The target is a CsbD family protein from Actinomycetota: MGFLDRLLGRGKKTAGEMTGDSSMKSEGMHQEQQGMAEDRAETAEGMAQAEREKAAEHQAERDS

The starting binder is an antibody Fv, with its heavy chain (HC) and light chain (LC) each numbered sequentially: VH: QVQLVQSGAEVKKPGSSVKVSCKASGYTESLKLINWVRQAPGQGLEWIGQIIPKDGITNYNAKFQGRVTITVDKSTTTAYMELSSLRSEDTAVYFCAGLARLSGGAIGVYWGQGTTVTVSS VL: DIQMTQSPSSLSASVGDRVTITCKASQDVDDELAWYQQKPGKAPKFLIYYASNLHWGVPDRFSGSGSGTDFTLTISSLQPEDFATYFCQQLYDLPFTFGQGTKLEIK

Backbone model:
Amino acid sequence: MGFLDRLLGRGKKTAGEMTGDSSMKSEGMHQEQQGMAEDRAETAEGMAQAEREKAAEHQAERDS
Amino acid sequence: QVQLVQSGAEVKKPGSSVKVSCKASGYTESLKLINWVRQAPGQGLEWIGQIIPKDGITNYNAKFQGRVTITVDKSTTTAYMELSSLRSEDTAVYFCAGLARLSGGAIGVYWGQGTTVTVSS
Amino acid sequence: DIQMTQSPSSLSASVGDRVTITCKASQDVDDELAWYQQKPGKAPKFLIYYASNLHWGVPDRFSGSGSGTDFTLTISSLQPEDFATYFCQQLYDLPFTFGQGTKLEIK
């Protein structure tokens, strides 16, 4: 899930810049880049997984 | 699976402070980012700031820097936004919004009901 | 700060119409653009992230497109429940600014 990781990383990076905390900035930059990579990898597979999970949930709800 | 309930409406005088609460219930461990947004009467939305609850890391819109403080009390699962040196232009509805990491990589987006703050003499 | 300008400020349309709302950023924001729907007296509802990705549970008559500075929200067949104000928000750089809103009225 890359969207949340991008936002969290961006928040840490910005806070690190504003406070002069280079470790926090670097952690934030890495988390932001991780989120971007996850987005590219997740687009096809994440949707397929979610559809399989929805199908399983609907099947379970119908069973008595 | 997360509910955000905000504190009630407030009427304040210019120069005073207001502290709005945003209590989370349900799967609160899933909340990773809390944003505060306001909306003046008949106006658009304005981003105030954010907190990352895990680490207490905050960022504020520079427009409010020096007047706003966002905090989280983990023991009560409650976020707070305090705005000081209130002016009439701070009259608005204040919202908290939580972003959650859900199973399967899904995003949860949860909003509080809003808190009306009226600043008048 | 990155300014977000929406167009039009308001519009009227009939049920079944295709509606297009635009959002222009004062600088390049890549695809870091979200859309929200807000009804009177309610909190905003998250519709779209990354310019074009529908949030879970949003009807597929909603779609988004664009990158860089020019973005579009489209409702392919307007329904009565789509009467609302729509906001864009850039998530590229803090502060995460919103457009001024587009009020959609149904004739």

All structures and outcomes here are computed predictions for the binding interface, not measurements.

## Step 1: HC D55T and LC F96Y

HC D55 in CDR-H2 grazes target K12, and LC F96 in CDR-L3 rests against target L7 and R10. Would you expect HC D55T with LC F96Y to push affinity up or down?

Neither direction, the prediction suggests, so the starting design remains the parent, the design on which changes are made. HC T55 has no lasting contact, LC Y96 keeps only target L7, and HC I57 leaves target K12. The lost contacts appear dispensable.

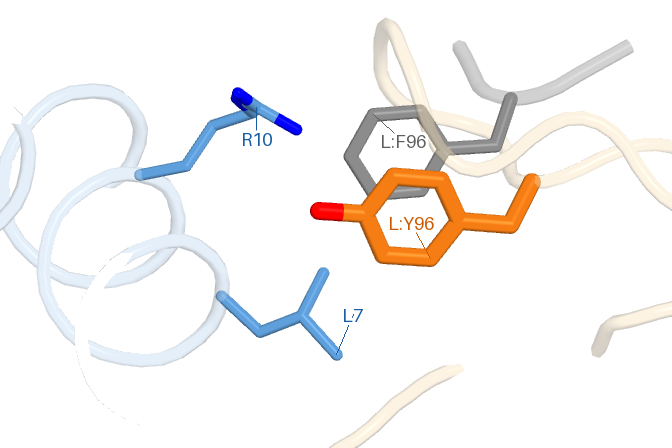
LC F96Y is shown by target L7 and R10, with the old side chain gray, the new one orange and target residues blue. Here and below, any dashes link polar atoms that lie close in one sampled model; the text counts only contacts that most of the models share.

## Step 2: HC L33W/D55G

HC L33 in CDR-H1 lies against target L7 and L8, while HC D55 only brushes target K12. Does HC L33W/D55G impair binding?

Yes, predicted binding is severely impaired, and the pair is dropped. The complex cannot be modelled reliably, so contacts offer no explanation. Tryptophan may be too bulky beside the target's leucines, or glycine may loosen CDR-H2.

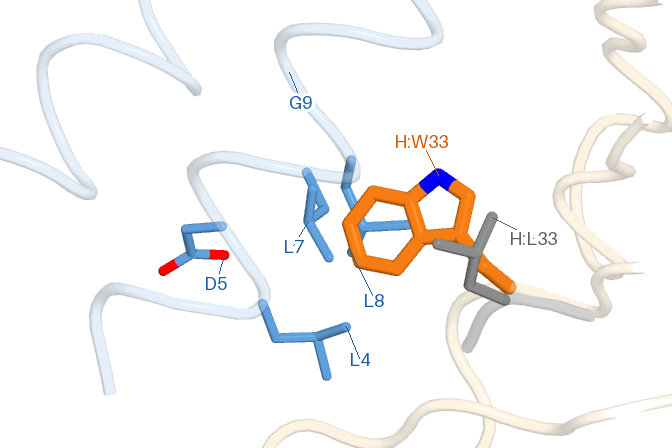
HC L33W is laid onto the parent's pose, beside target L4, D5, L7, L8 and G9.

## Step 3: HC A100R/G104R

In CDR-H3, HC A100 just reaches target L4, and HC G104 has no stable contact. True or false: HC A100R/G104R would cost the binder some binding?

True, predicted binding falls, and the parent stays. No trustworthy pose emerges. Two long, positively charged side chains may be hard to fit into a loop facing the target's largely hydrophobic N-terminus.

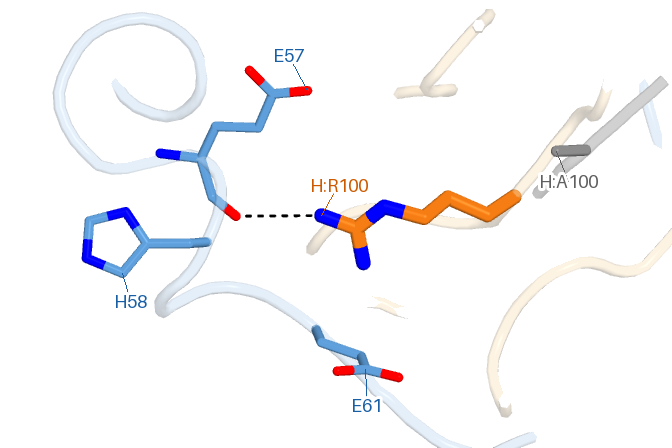
HC A100R is drawn with target E57, H58 and E61.

## Step 4: HC N59L/I107W

HC N59 in CDR-H2 hydrogen-bonds to the backbone of target G11 and A15 and touches T14. HC I107 in CDR-H3 meets target M1 and F3. Which way do you think HC N59L/I107W moves affinity?

Down, by the prediction, so neither change is kept. The variant's placement is uncertain. Leucine's side chain cannot form asparagine's hydrogen bonds, which is a plausible cause, although the larger tryptophan could also be responsible.

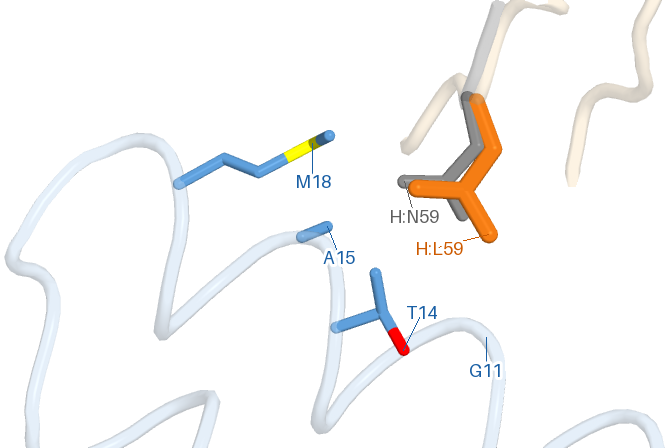
HC N59L appears with target G11, T14, A15 and M18.

## Step 5: LC Y50F/L91I

LC Y50 in CDR-L2 contacts target F3, R6 and D39, hydrogen-bonding to the F3 backbone and to the other two. LC L91 in CDR-L3 sits against target F3 and L7, and its backbone bonds to R10. Does LC Y50F/L91I weaken binding?

Yes, modelled binding is weaker, and the parent stands. There is no dependable pose to show why. Phenylalanine keeps the ring's bulk without its hydroxyl, and isoleucine branches closer to the backbone than leucine, so either might disturb the fit around target F3.

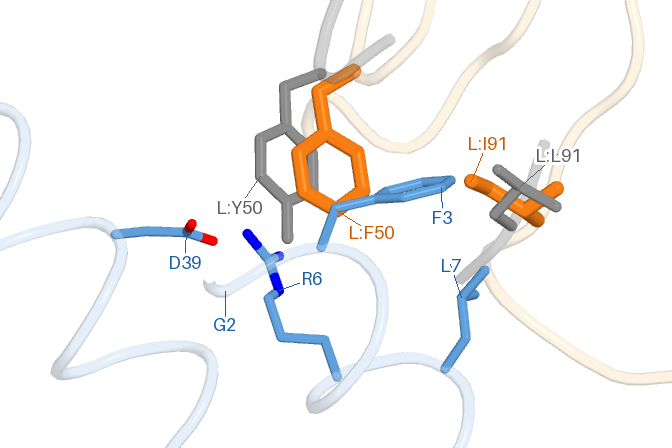
LC Y50F/L91I is shown among target G2, F3, R6, L7 and D39.

## Step 6: LC E32W/L91E

LC E32 in CDR-L1 forms salt bridges with target R6 and R10, while LC L91 contacts target F3, L7 and R10. True or false: LC E32W/L91E would sacrifice some binding?

False; predicted binding is about level, which leaves the parent in place. LC W32 lies against target R6, L7, R10 and the target's own E32, while LC E91 keeps only target L7. LC F96 loses its contacts and LC Y50 its bond to target D39, but HC G105 and I107 pick up target M1 and L4, respectively. Tryptophan's broad surface may help offset the losses.

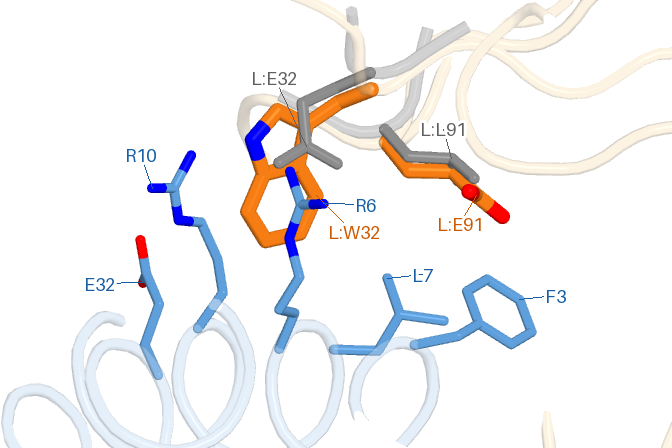
LC E32W/L91E is drawn with target F3, R6, L7, R10 and E32.

## Step 7: LC Y49L/Y92D

Framework residue LC Y49 leans on target F3, and LC Y92 in CDR-L3 skims target R10. In your view, does LC Y49L/Y92D raise or lower affinity?

Neither, it seems: computed affinity is similar, and the pair is set aside. LC L49 touches target M1 and F3, so leucine apparently can stand in for the ring. LC D92 hardly reaches target R10 and forms no salt bridge despite its opposite charge.

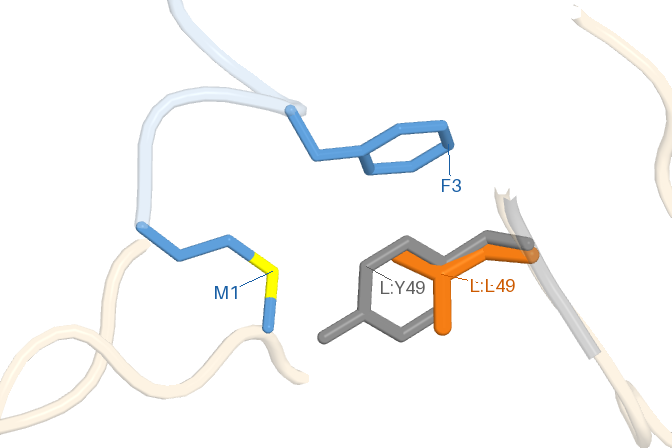
LC Y49L appears beside target M1 and F3.

## Step 8: LC Y49W/Y92R

The parent still has LC Y49 against target F3 and LC Y92 at the edge of target R10. Does LC Y49W/Y92R impair binding?

No; predicted binding is left intact, and the parent is unchanged. LC W49 keeps the contact with target F3. The backbone of LC R92 hydrogen-bonds to target R10, but the two positive charges sit close together, which may cancel any benefit.

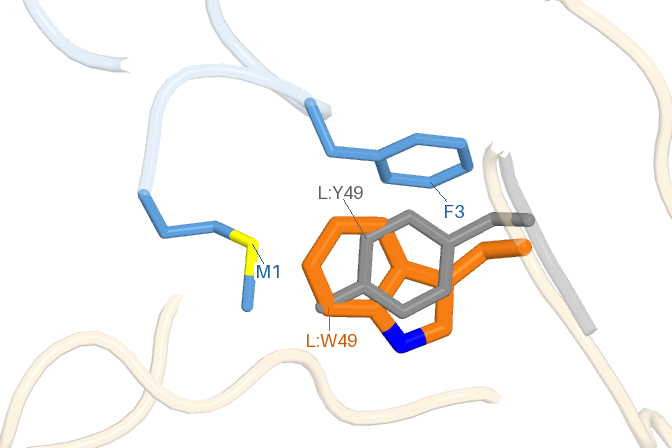
LC Y49W is shown with target M1 and F3.

## Step 9: LC Y50L/Y92L

LC Y50 has its hydrogen bonds to target F3, R6 and D39, whereas LC Y92 scarcely meets target R10. True or false: LC Y50L/Y92L would cost some binding?

False; the design gains predicted binding and becomes the parent. LC L50 fits against target F3 and R6, giving up the hydrogen bonds and D39 altogether. The LC L92 backbone bonds to target R10, while LC F96 leaves target L7. A compact hydrophobic side chain may suit the space by target F3 better than a ring, though either change could carry the gain.

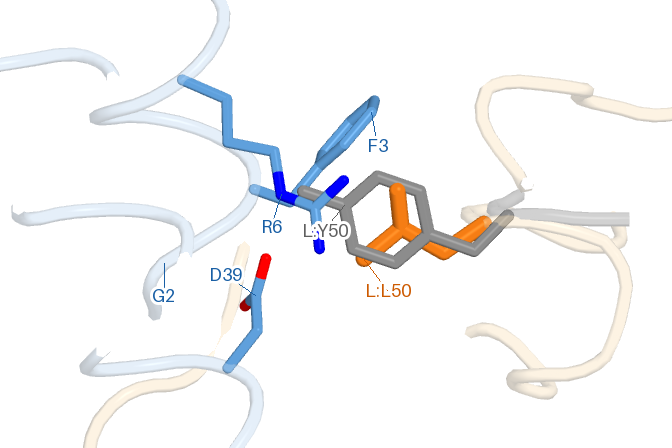
LC Y50L is drawn with target G2, F3, R6 and D39.

## Step 10: LC D31E/Y49K

LC D31 in CDR-L1 makes a salt bridge with target R6, and LC Y49 rests on target F3. Would you guess that LC D31E/Y49K sends affinity up or down?

Up, according to the prediction, and both changes carry forward. LC E31 keeps the salt bridge, and LC K49 still meets target F3, presumably through its hydrocarbon stem. HC G105 gains a backbone hydrogen bond with target M1 as HC I107 leaves it, and LC F96 regains target L7. The more flexible side chains may let the target settle better, but their effects are not separated.

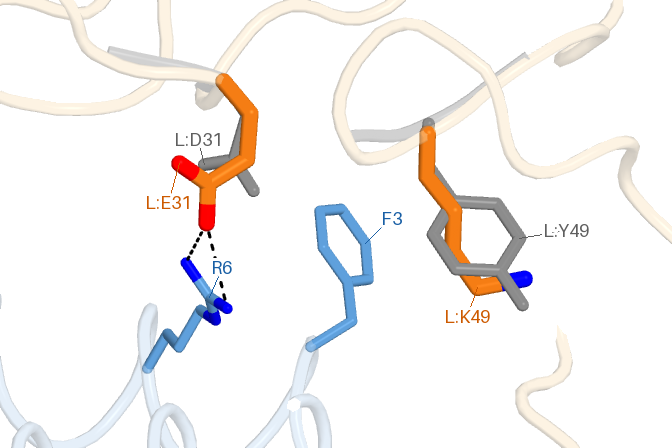
LC D31E/Y49K appears with target F3 and R6.

## Step 11: LC V29I/E32N

In CDR-L1, LC V29 makes no persistent target contact, while LC E32 pairs its charge with target R6 and R10. Does LC V29I/E32N harm binding?

No, it improves predicted binding, giving a new parent. LC N32 hydrogen-bonds to both arginines, so a neutral polar group seems sufficient here. LC I29 stays off the target, though it might support the loop from within, and HC R101 and G105 lose target M1. These contacts do not readily explain the gain.

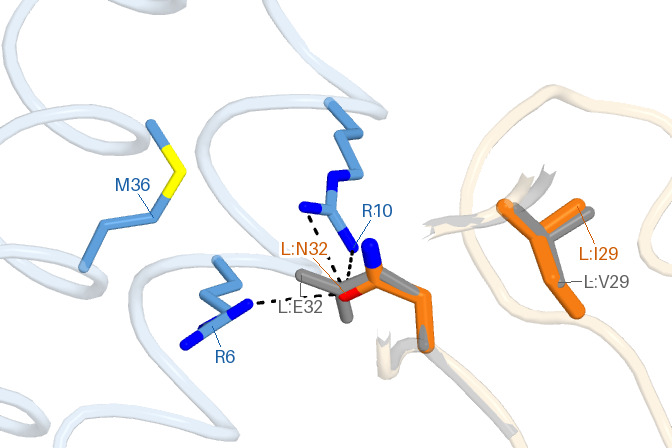
LC V29I/E32N is shown with target R6, R10 and M36.

## Step 12: HC I52L/R101K

HC I52 in CDR-H2 touches target L8 and K12. HC R101 in CDR-H3 lies along target L4 and forms a salt bridge with D5. True or false: HC I52L/R101K would give up some binding?

False; modelled binding is retained, though without a gain the pair is not adopted. HC L52 keeps the same partners. HC K101 trades target L4 and D5 for M1, and HC G105 recovers its backbone bond to target M1, which may compensate for the salt bridge.

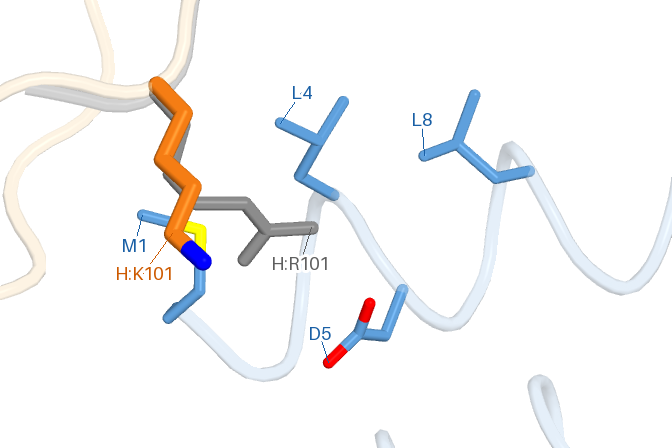
HC R101K is drawn beside target M1, L4, D5 and L8.

## Step 13: HC N59S/L99V

HC N59 bonds to the backbone of target G11 and A15 and nestles against T14 and A15. HC L99 in CDR-H3 lightly brushes target F3, L4 and L7. What is your guess for HC N59S/L99V: higher affinity or lower?

Far lower, in the prediction, so the parent stays. HC S59 holds only the bond to target G11. HC V99 meets target L4, HC I57 reaches target K12 and HC G105 bonds to target M1, without making up the loss. Serine is probably too short to span both backbone sites. That fits step 4, although neither step changes HC N59 alone.

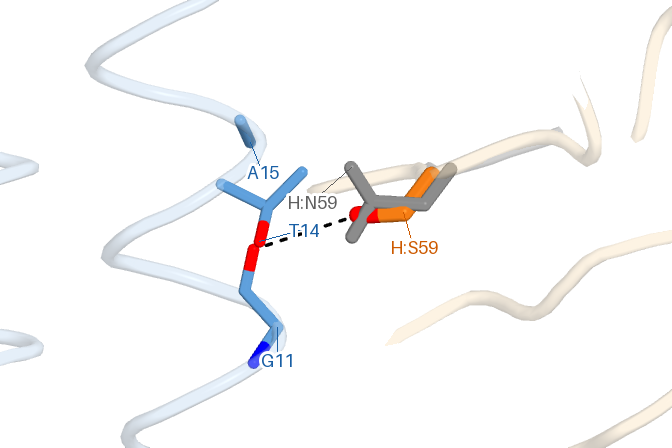
HC N59S appears with target G11, T14 and A15.

## Step 14: LC K49Y/L50Y

LC K49 and L50 both contact target F3, and LC L50 also meets target R6. Does LC K49Y/L50Y, restoring the starting tyrosines, impair binding?

Yes, predicted binding is impaired, and the reversal is discarded. LC Y49 touches target F3, and LC Y50 rebuilds its hydrogen bonds to target F3, R6 and D39. However, LC N32 loses its bond to target R6, HC L33 leaves target L7, and HC D55 nears the like-charged target E27. The tyrosines may shift the target at the expense of other contacts.

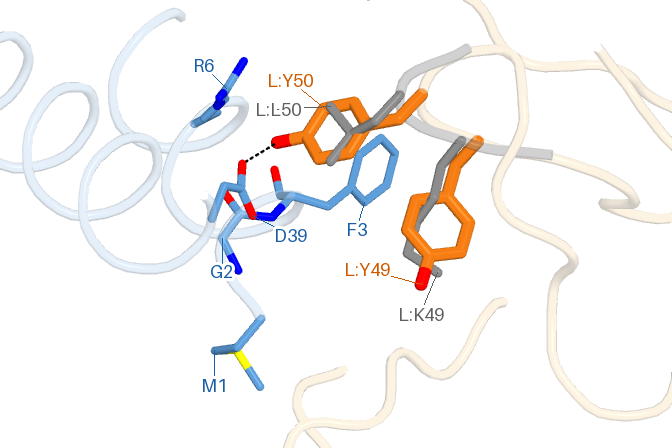
LC K49Y/L50Y is shown among target M1, G2, F3, R6 and D39.

## Step 15: HC T58D and LC L94R

HC T58 in CDR-H2 grazes target A15, and LC L94 in CDR-L3 lies against target R10 and T14. True or false: HC T58D with LC L94R would cost binding?

True, much of the predicted binding is lost, and neither change is kept. HC D58 still only grazes target A15. LC R94 contacts target T14 and M18 but leaves R10; LC F96 loses target L7, and HC I57 gains target K12. A positive charge may be unwelcome so near target R10, though the aspartate could contribute too.

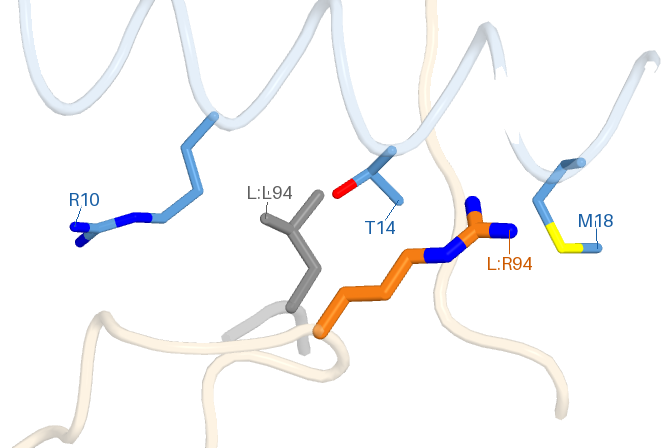
LC L94R is drawn with target R10, T14 and M18.

## Step 16: LC L50R/L92F

LC L50 sits against target F3 and R6, and LC L92 now only skims target R10. Do you expect LC L50R/L92F to push affinity up or down?

Neither direction, as computed, so the parent remains. LC R50 keeps target F3, forms a salt bridge with D39, and hydrogen-bonds to the D39 backbone and T43. LC F92 brushes target R6 and R10. Those arginines gain bonds to LC L91 and D93, respectively, but lose bonds to LC E31 and N32, and HC L33 leaves target L7. The exchanges seem to balance.

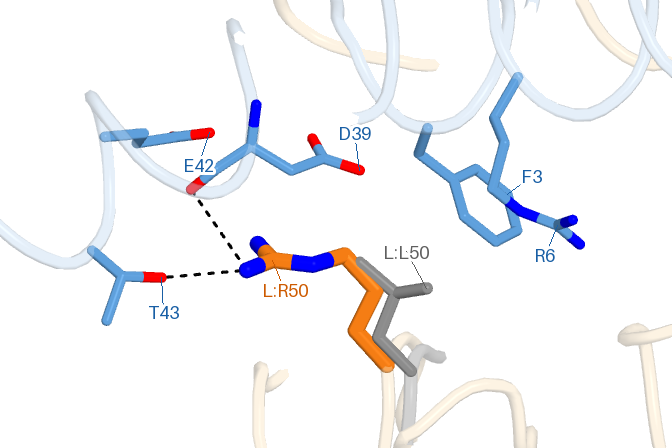
LC L50R appears with target F3, R6, D39, E42 and T43.

## What does this target want from a binder?

The best design comes from step 11 and carries LC V29I/D31E/E32N/Y49K/Y50L/Y92L with an unchanged HC. It is predicted to bind far better than the start, with moderate confidence in its modelled interface.

Its sequence is: VH: QVQLVQSGAEVKKPGSSVKVSCKASGYTESLKLINWVRQAPGQGLEWIGQIIPKDGITNYNAKFQGRVTITVDKSTTTAYMELSSLRSEDTAVYFCAGLARLSGGAIGVYWGQGTTVTVSS VL: DIQMTQSPSSLSASVGDRVTITCKASQDIDENLAWYQQKPGKAPKFLIKLASNLHWGVPDRFSGSGSGTDFTLTISSLQPEDFATYFCQQLLDLPFTFGQGTKLEIK

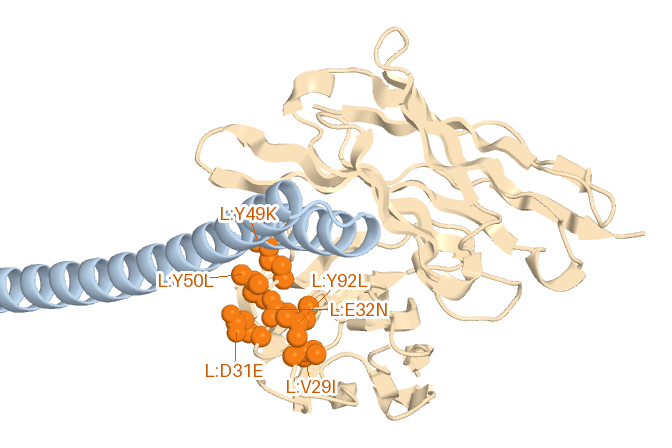
The whole final complex shows the target in pale blue and the binder in pale orange, with side chains that differ from the start as orange spheres.

The predictions favor hydrophobic cover for the target's helical F3, L4, L7 and L8, supplied by HC L33, I52 and I107 and LC F46, L50, L91 and F96. LC position 49 contacts target F3 with aromatic, aliphatic or lysine side chains. Target R6 and R10 suit polar partners, with acidic LC E31 on R6 and neutral LC N32 on both. Further along, the predictions favor the amide of HC N59 on the backbone of target G11 and A15, and nonpolar LC L94 against target R10 and T14.

They disfavor leucine or serine at HC 59, tryptophan at HC 33, arginines at HC 100 and 104 or LC 94, LC Y50F/L91I, and a return to tyrosines at LC 49 and 50. Because every change comes in a pair, blame for any single residue remains an inference. Designs that add bonds to target D39 show no predicted gain, so preserving the fit along the target's N-terminal helix appears to matter more.